Client: Which surface of the target does the binder cover?

Consultant: A mostly helical patch, with an adjoining loop, on a tetratricopeptide repeat protein from Paenibacillus darwinianus. Every structure and effect here is predicted, and none comes from a binding measurement.

Client: The target sequence is GEPYLRLAAVTAGGDANKALGYLEAFRGIHSSSCEGYYRMGRIYKALGRKSEARQAFEEALHVYRSLPRYKKREERGWALRSFWARNGV

The starting design, an 88-residue minibinder, is MSSSREIMRKLKRLVRPIVRDVAPLLSPGGSEDSKENRRIFAEVIEFIISSLESKEFKEKIKDPEDQEELRKAIRALKRLLRRLRRKQ

In the first round, would I regret ordering the binder mutations D21S and D33K?

Consultant: Not really; predicted binding is about unchanged. S21 keeps the aspartate's hydrogen bond to target Y22, so a charge seems unnecessary there, and K33 only grazes target G13. The starting design remains our template, the best so far.

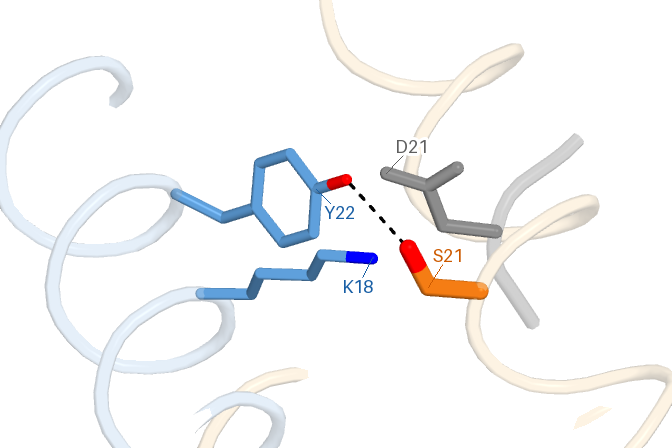
D21S near target K18 and Y22, with the old side chain gray, the new one orange and target residues blue. Throughout, dashed lines are the polar contacts of just the one model drawn; the text goes by what most predictions agree on, which may be fewer bonds.

Client: Would D33E with E43L make a stronger or weaker candidate?

Consultant: Stronger, by prediction, so this becomes the template. E33 just brushes target A12. Position 43 trades a salt bridge with target R39 for light contact with target R42, I43 and A46, while binder I40 and F47 gain target L47 and M40. Nonpolar contact may suit this patch better, though neither mutation is tested alone.

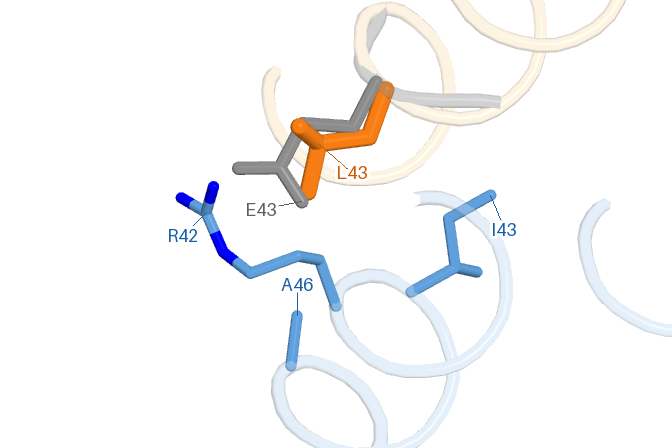
E43L near target R42, I43 and A46, with the old binder laid onto the new pose.

Client: Do I7M and L25H reduce binding?

Consultant: No, predicted binding holds. M7 skims target I29 as isoleucine does. H25 adds a hydrogen bond to target D15, but binder P17 loses target Y22. The template stays.

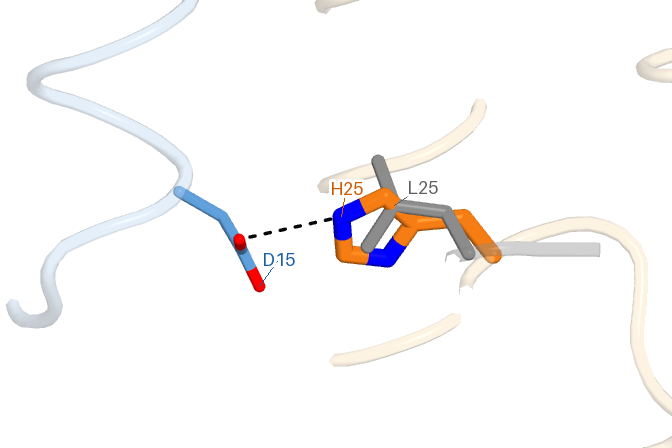
L25H beside target D15.

Client: Is K10M with V44F an improvement over the template?

Consultant: No, it's a large predicted step backward. Position 10 moves from target I29 to F26. F44 reaches target A19 and Y22 as well as I43, but the binder shifts and its P17 leaves target Y22. The ring may be too bulky here.

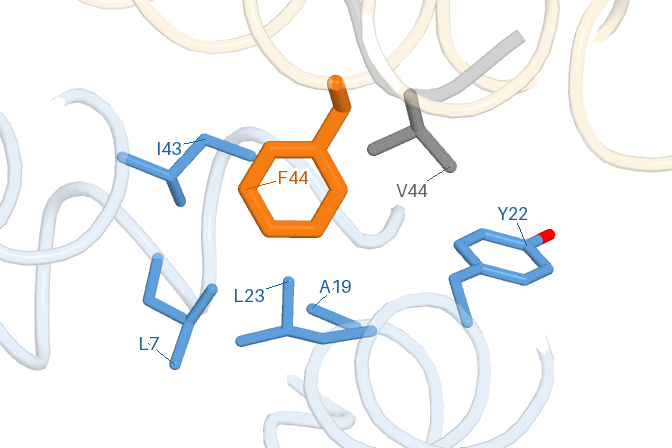
V44F among target L7, A19, Y22, L23 and I43.

Client: Would I regret I18Y with F41L?

Consultant: Probably; computed binding gets much worse. Both original residues lie against target Y22. In the shifted pose, Y18 meets target A8 instead, and L41 hardly reaches target T11, suggesting that the fit around Y22 matters.

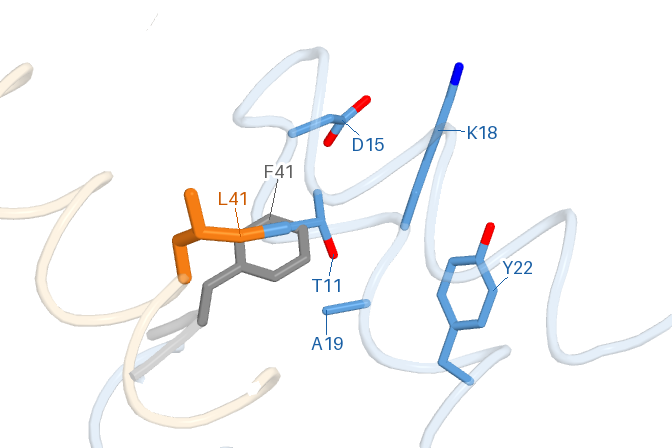
F41L with target T11, D15, K18, A19 and Y22.

Client: Is I7R with I40A stronger or weaker?

Consultant: Stronger in the model, and it becomes the template. R7 turns a faint touch on target I29 into a backbone hydrogen bond. A40 keeps target L47 and exchanges A46 for A16. Binder N37 and R39 gain hydrogen bonds to the backbone of target A16 and A46, respectively, perhaps because alanine lets the helix sit closer.

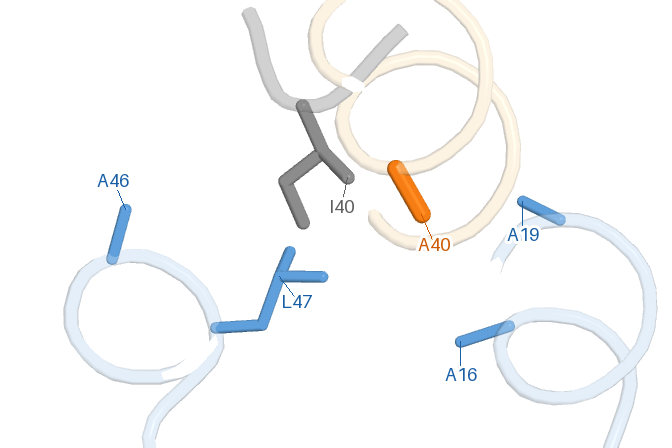
I40A among target A16, A19, A46 and L47.

Client: Do I18L and L43Y reduce binding?

Consultant: Yes, sharply, the prediction says. L18 stays against target Y22. Y43 keeps target I43 but leaves L47 for L5 and R39. The binder shifts and both new hydrogen bonds from its N37 and R39 vanish, possibly to make room for tyrosine.

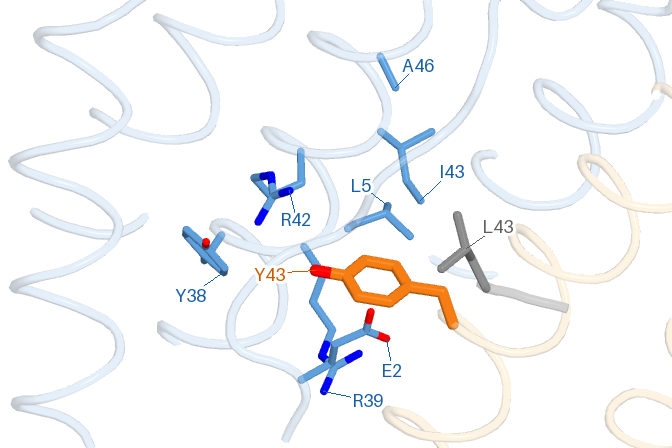
L43Y with target E2, L5, Y38, R39, R42, I43 and A46.

Client: Does L14F with E33R improve on the template?

Consultant: No, it's predicted to be far worse, with no reliable docked arrangement. E33 is peripheral, whereas L14 nestles among target Y22, F26 and I29, where a ring might not fit.

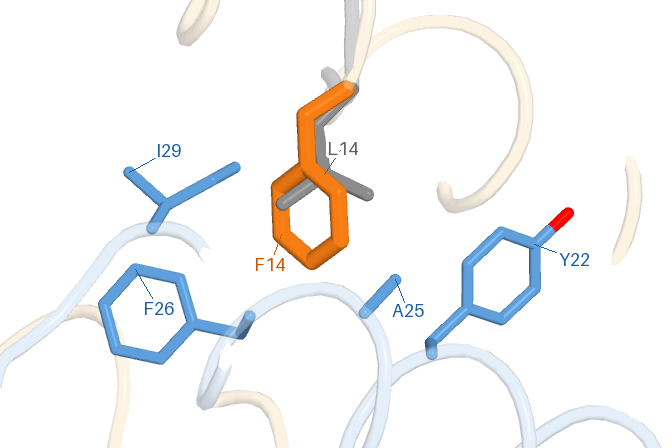
L14F near target Y22, A25, F26 and I29.

Client: Would I regret K10S with F41L?

Consultant: Probably; expected binding falls steeply, and the binder can't be placed with confidence. In the template, K10 rests against target I29, and F41 covers target K18, A19 and Y22. Smaller side chains may leave both spots underfilled.

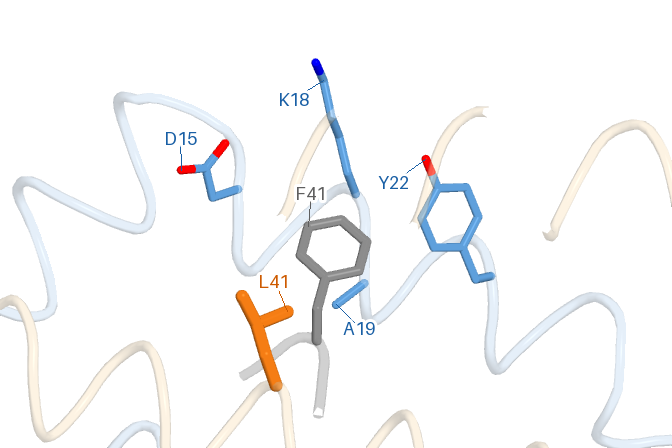
F41L near target D15, K18, A19 and Y22.

Client: Is L11W with L43I stronger or weaker?

Consultant: Much weaker, as modelled. W11 gives up leucine's contact with target I29, and binder R7 and K10 lose that residue too. Binder I43 keeps target I43 but swaps L47 for R39 and R42. Tryptophan may unseat the first helix.

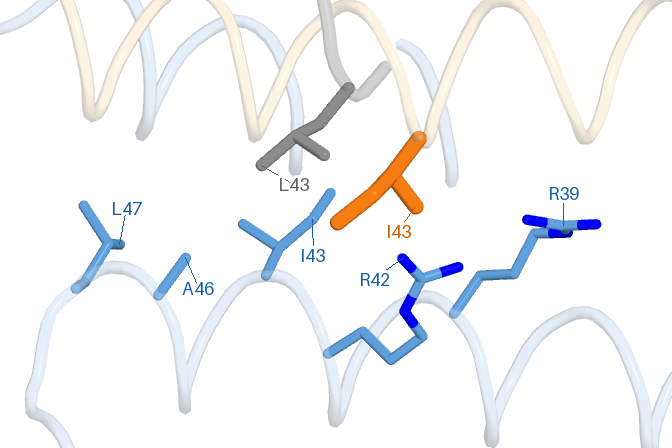
L43I among target R39, R42, I43, A46 and L47.

Client: Do E33N and S51F reduce binding?

Consultant: Yes, greatly, by prediction, and no dependable pose emerges. E33 only skims target G14, but little S51 sits against target F26, where phenylalanine could clash.

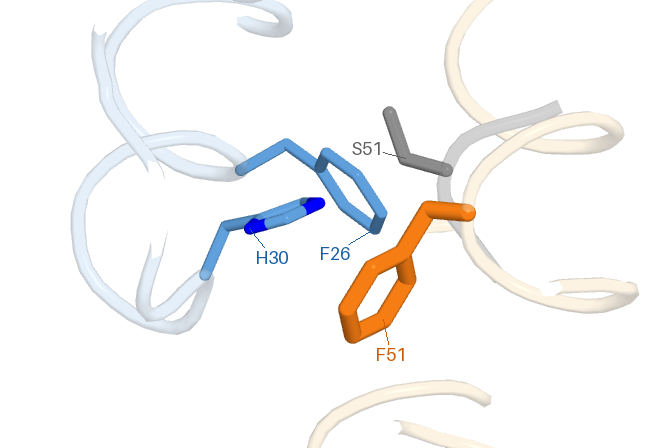
S51F near target F26 and H30.

Client: Is R7M with E56D an improvement?

Consultant: No, it's a big computed setback. M7 loses arginine's hydrogen bond to target I29. Position 56 leaves the fringe of target H30 and S33 for a salt bridge with target K71, but also nears target E74, which may repel it.

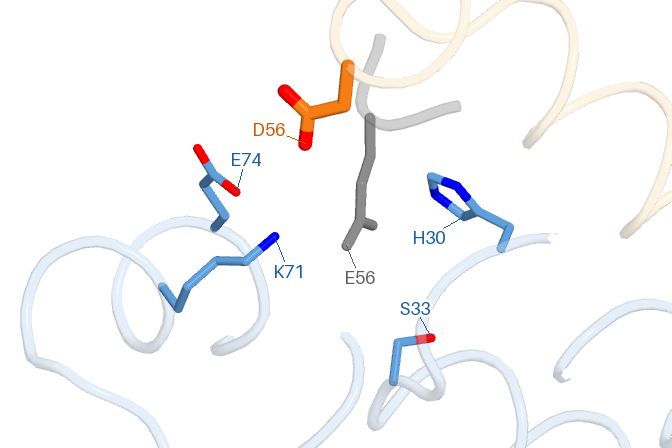
E56D with target H30, S33, K71 and E74.

Client: Would I regret R7F with I48L?

Consultant: Probably; predicted binding is far worse, without a credible pose. Phenylalanine's side chain can't hydrogen bond to target I29, and leucine's different branching may disturb the fit of position 48 against target F26.

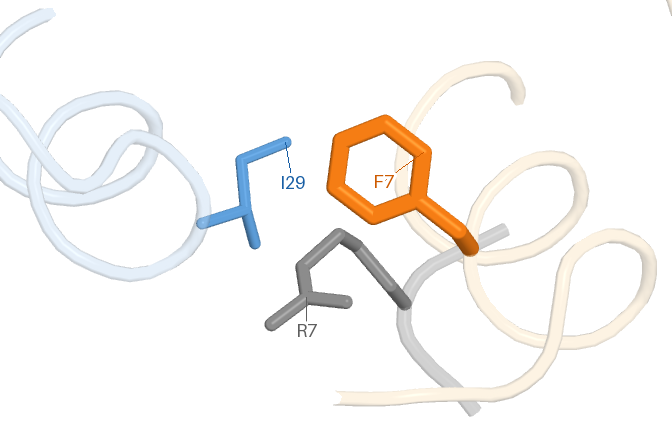
R7F beside target I29.

Client: Is F41Y with L43A stronger or weaker?

Consultant: Weaker, the model suggests. Y41 keeps target A19 and Y22, trading K18 for D15. A43 retains target I43 but no longer reaches L47, and binder R39 loses its hydrogen bond. Alanine may be too short here.

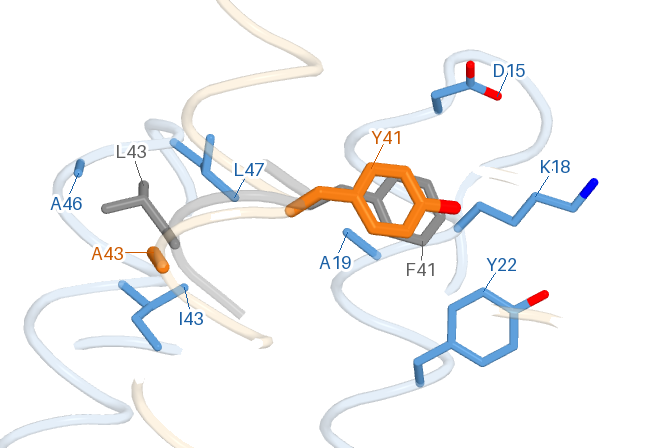
F41Y and L43A with target D15, K18, A19, Y22, I43, A46 and L47.

Client: Do S50P and E56V reduce binding?

Consultant: Yes, a reduction is predicted. P50 loses serine's slight contact with target R39, and V56 brushes target H30 but no longer S33. Such small changes explain little, though proline could distort the second helix.

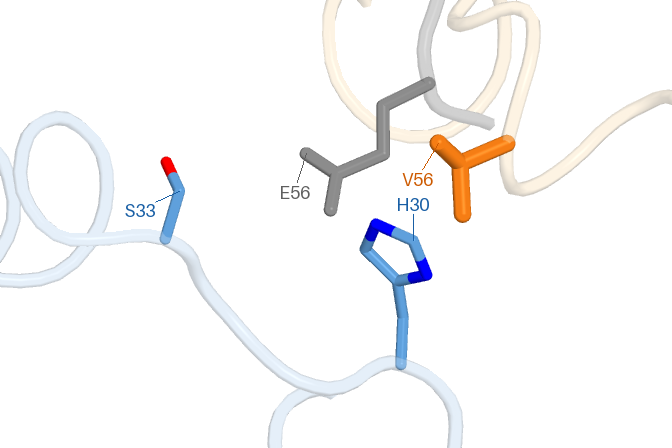
E56V near target H30 and S33.

Client: Does R7K with F41M improve on the template?

Consultant: No, it's a large step back in predicted binding. K7 preserves the hydrogen bond to target I29, but M41 loses target K18, and the hydrogen bonds from binder N37 and R39 disappear. A flexible chain may support this helix less well than a ring.

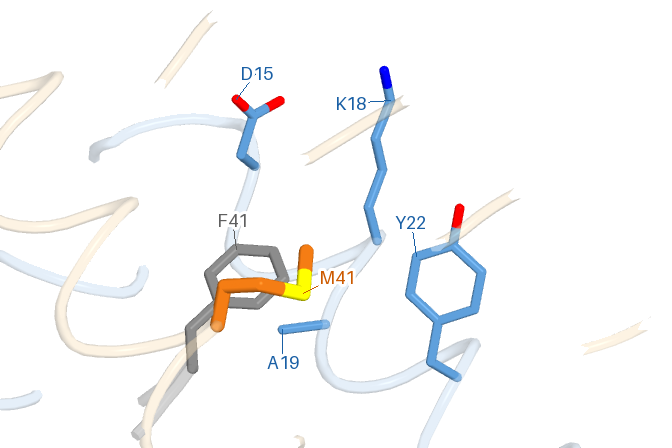
F41M near target D15, K18, A19 and Y22.

Client: Would I regret S50Q with K62T?

Consultant: No, predicted binding improves, making this the template. Q50 grazes target R39 just as serine does, and loop position 62 has no lasting target contact before or after. The contacts don't explain the gain.

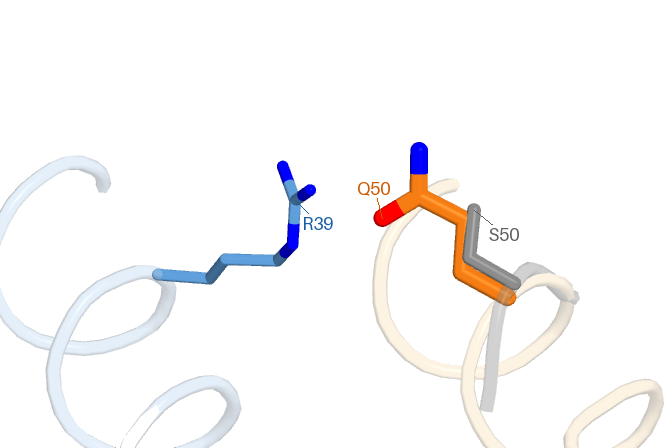
S50Q beside target R39.

Client: Is A40Q with I48L stronger or weaker?

Consultant: Much weaker, by prediction. L48 still meets target F26. Q40 hydrogen bonds to target N17 but loses A16, as does binder N37, and binder L43 loses target I43. The longer side chain may prop the helix away.

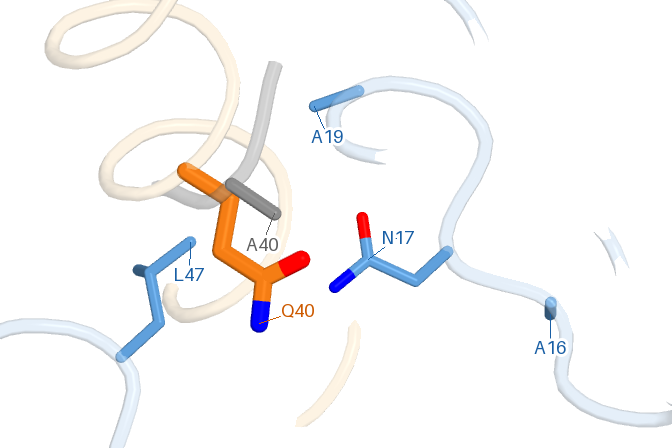
A40Q among target A16, N17, A19 and L47.

Client: Which design comes out best overall?

Consultant: The template carrying I7R, D33E, I40A, E43L, S50Q and K62T. Its modelled interface is confident, and it is predicted to bind far better than the start.

Its sequence is MSSSRERMRKLKRLVRPIVRDVAPLLSPGGSEESKENRRAFALVIEFIIQSLESKEFKEKITDPEDQEELRKAIRALKRLLRRLRRKQ

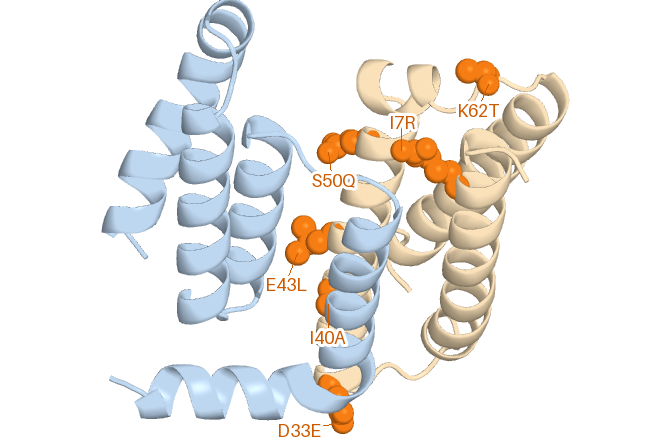
The final complex, with the target pale blue, the binder pale orange and side chains that differ from the start as orange spheres.

Client: What does this target want from a binder?

Consultant: The predictions favor closely fitted nonpolar side chains, though paired mutations leave individual credit uncertain. Binder L14, P17, I18 and F41 surround target Y22, while L14, F47, I48, S51 and L52 cover target F26. Binder K10 and L14 meet target I29, and V44 lies against target A19 and L23.

They also favor phenylalanine at binder position 41, a small residue at 40 and leucine at 43, alongside hydrogen bonds from binder N37 and R39 to the target backbone. Arginine is a reasonable choice at 7, although its hydrogen bond isn't among the final design's main contacts.

The changes to avoid, on these predictions, are aromatic rings at binder positions 11, 14, 18, 43, 44 and 51, leucine at 48, proline at 50, and new polar contacts gained at the expense of the surrounding fit.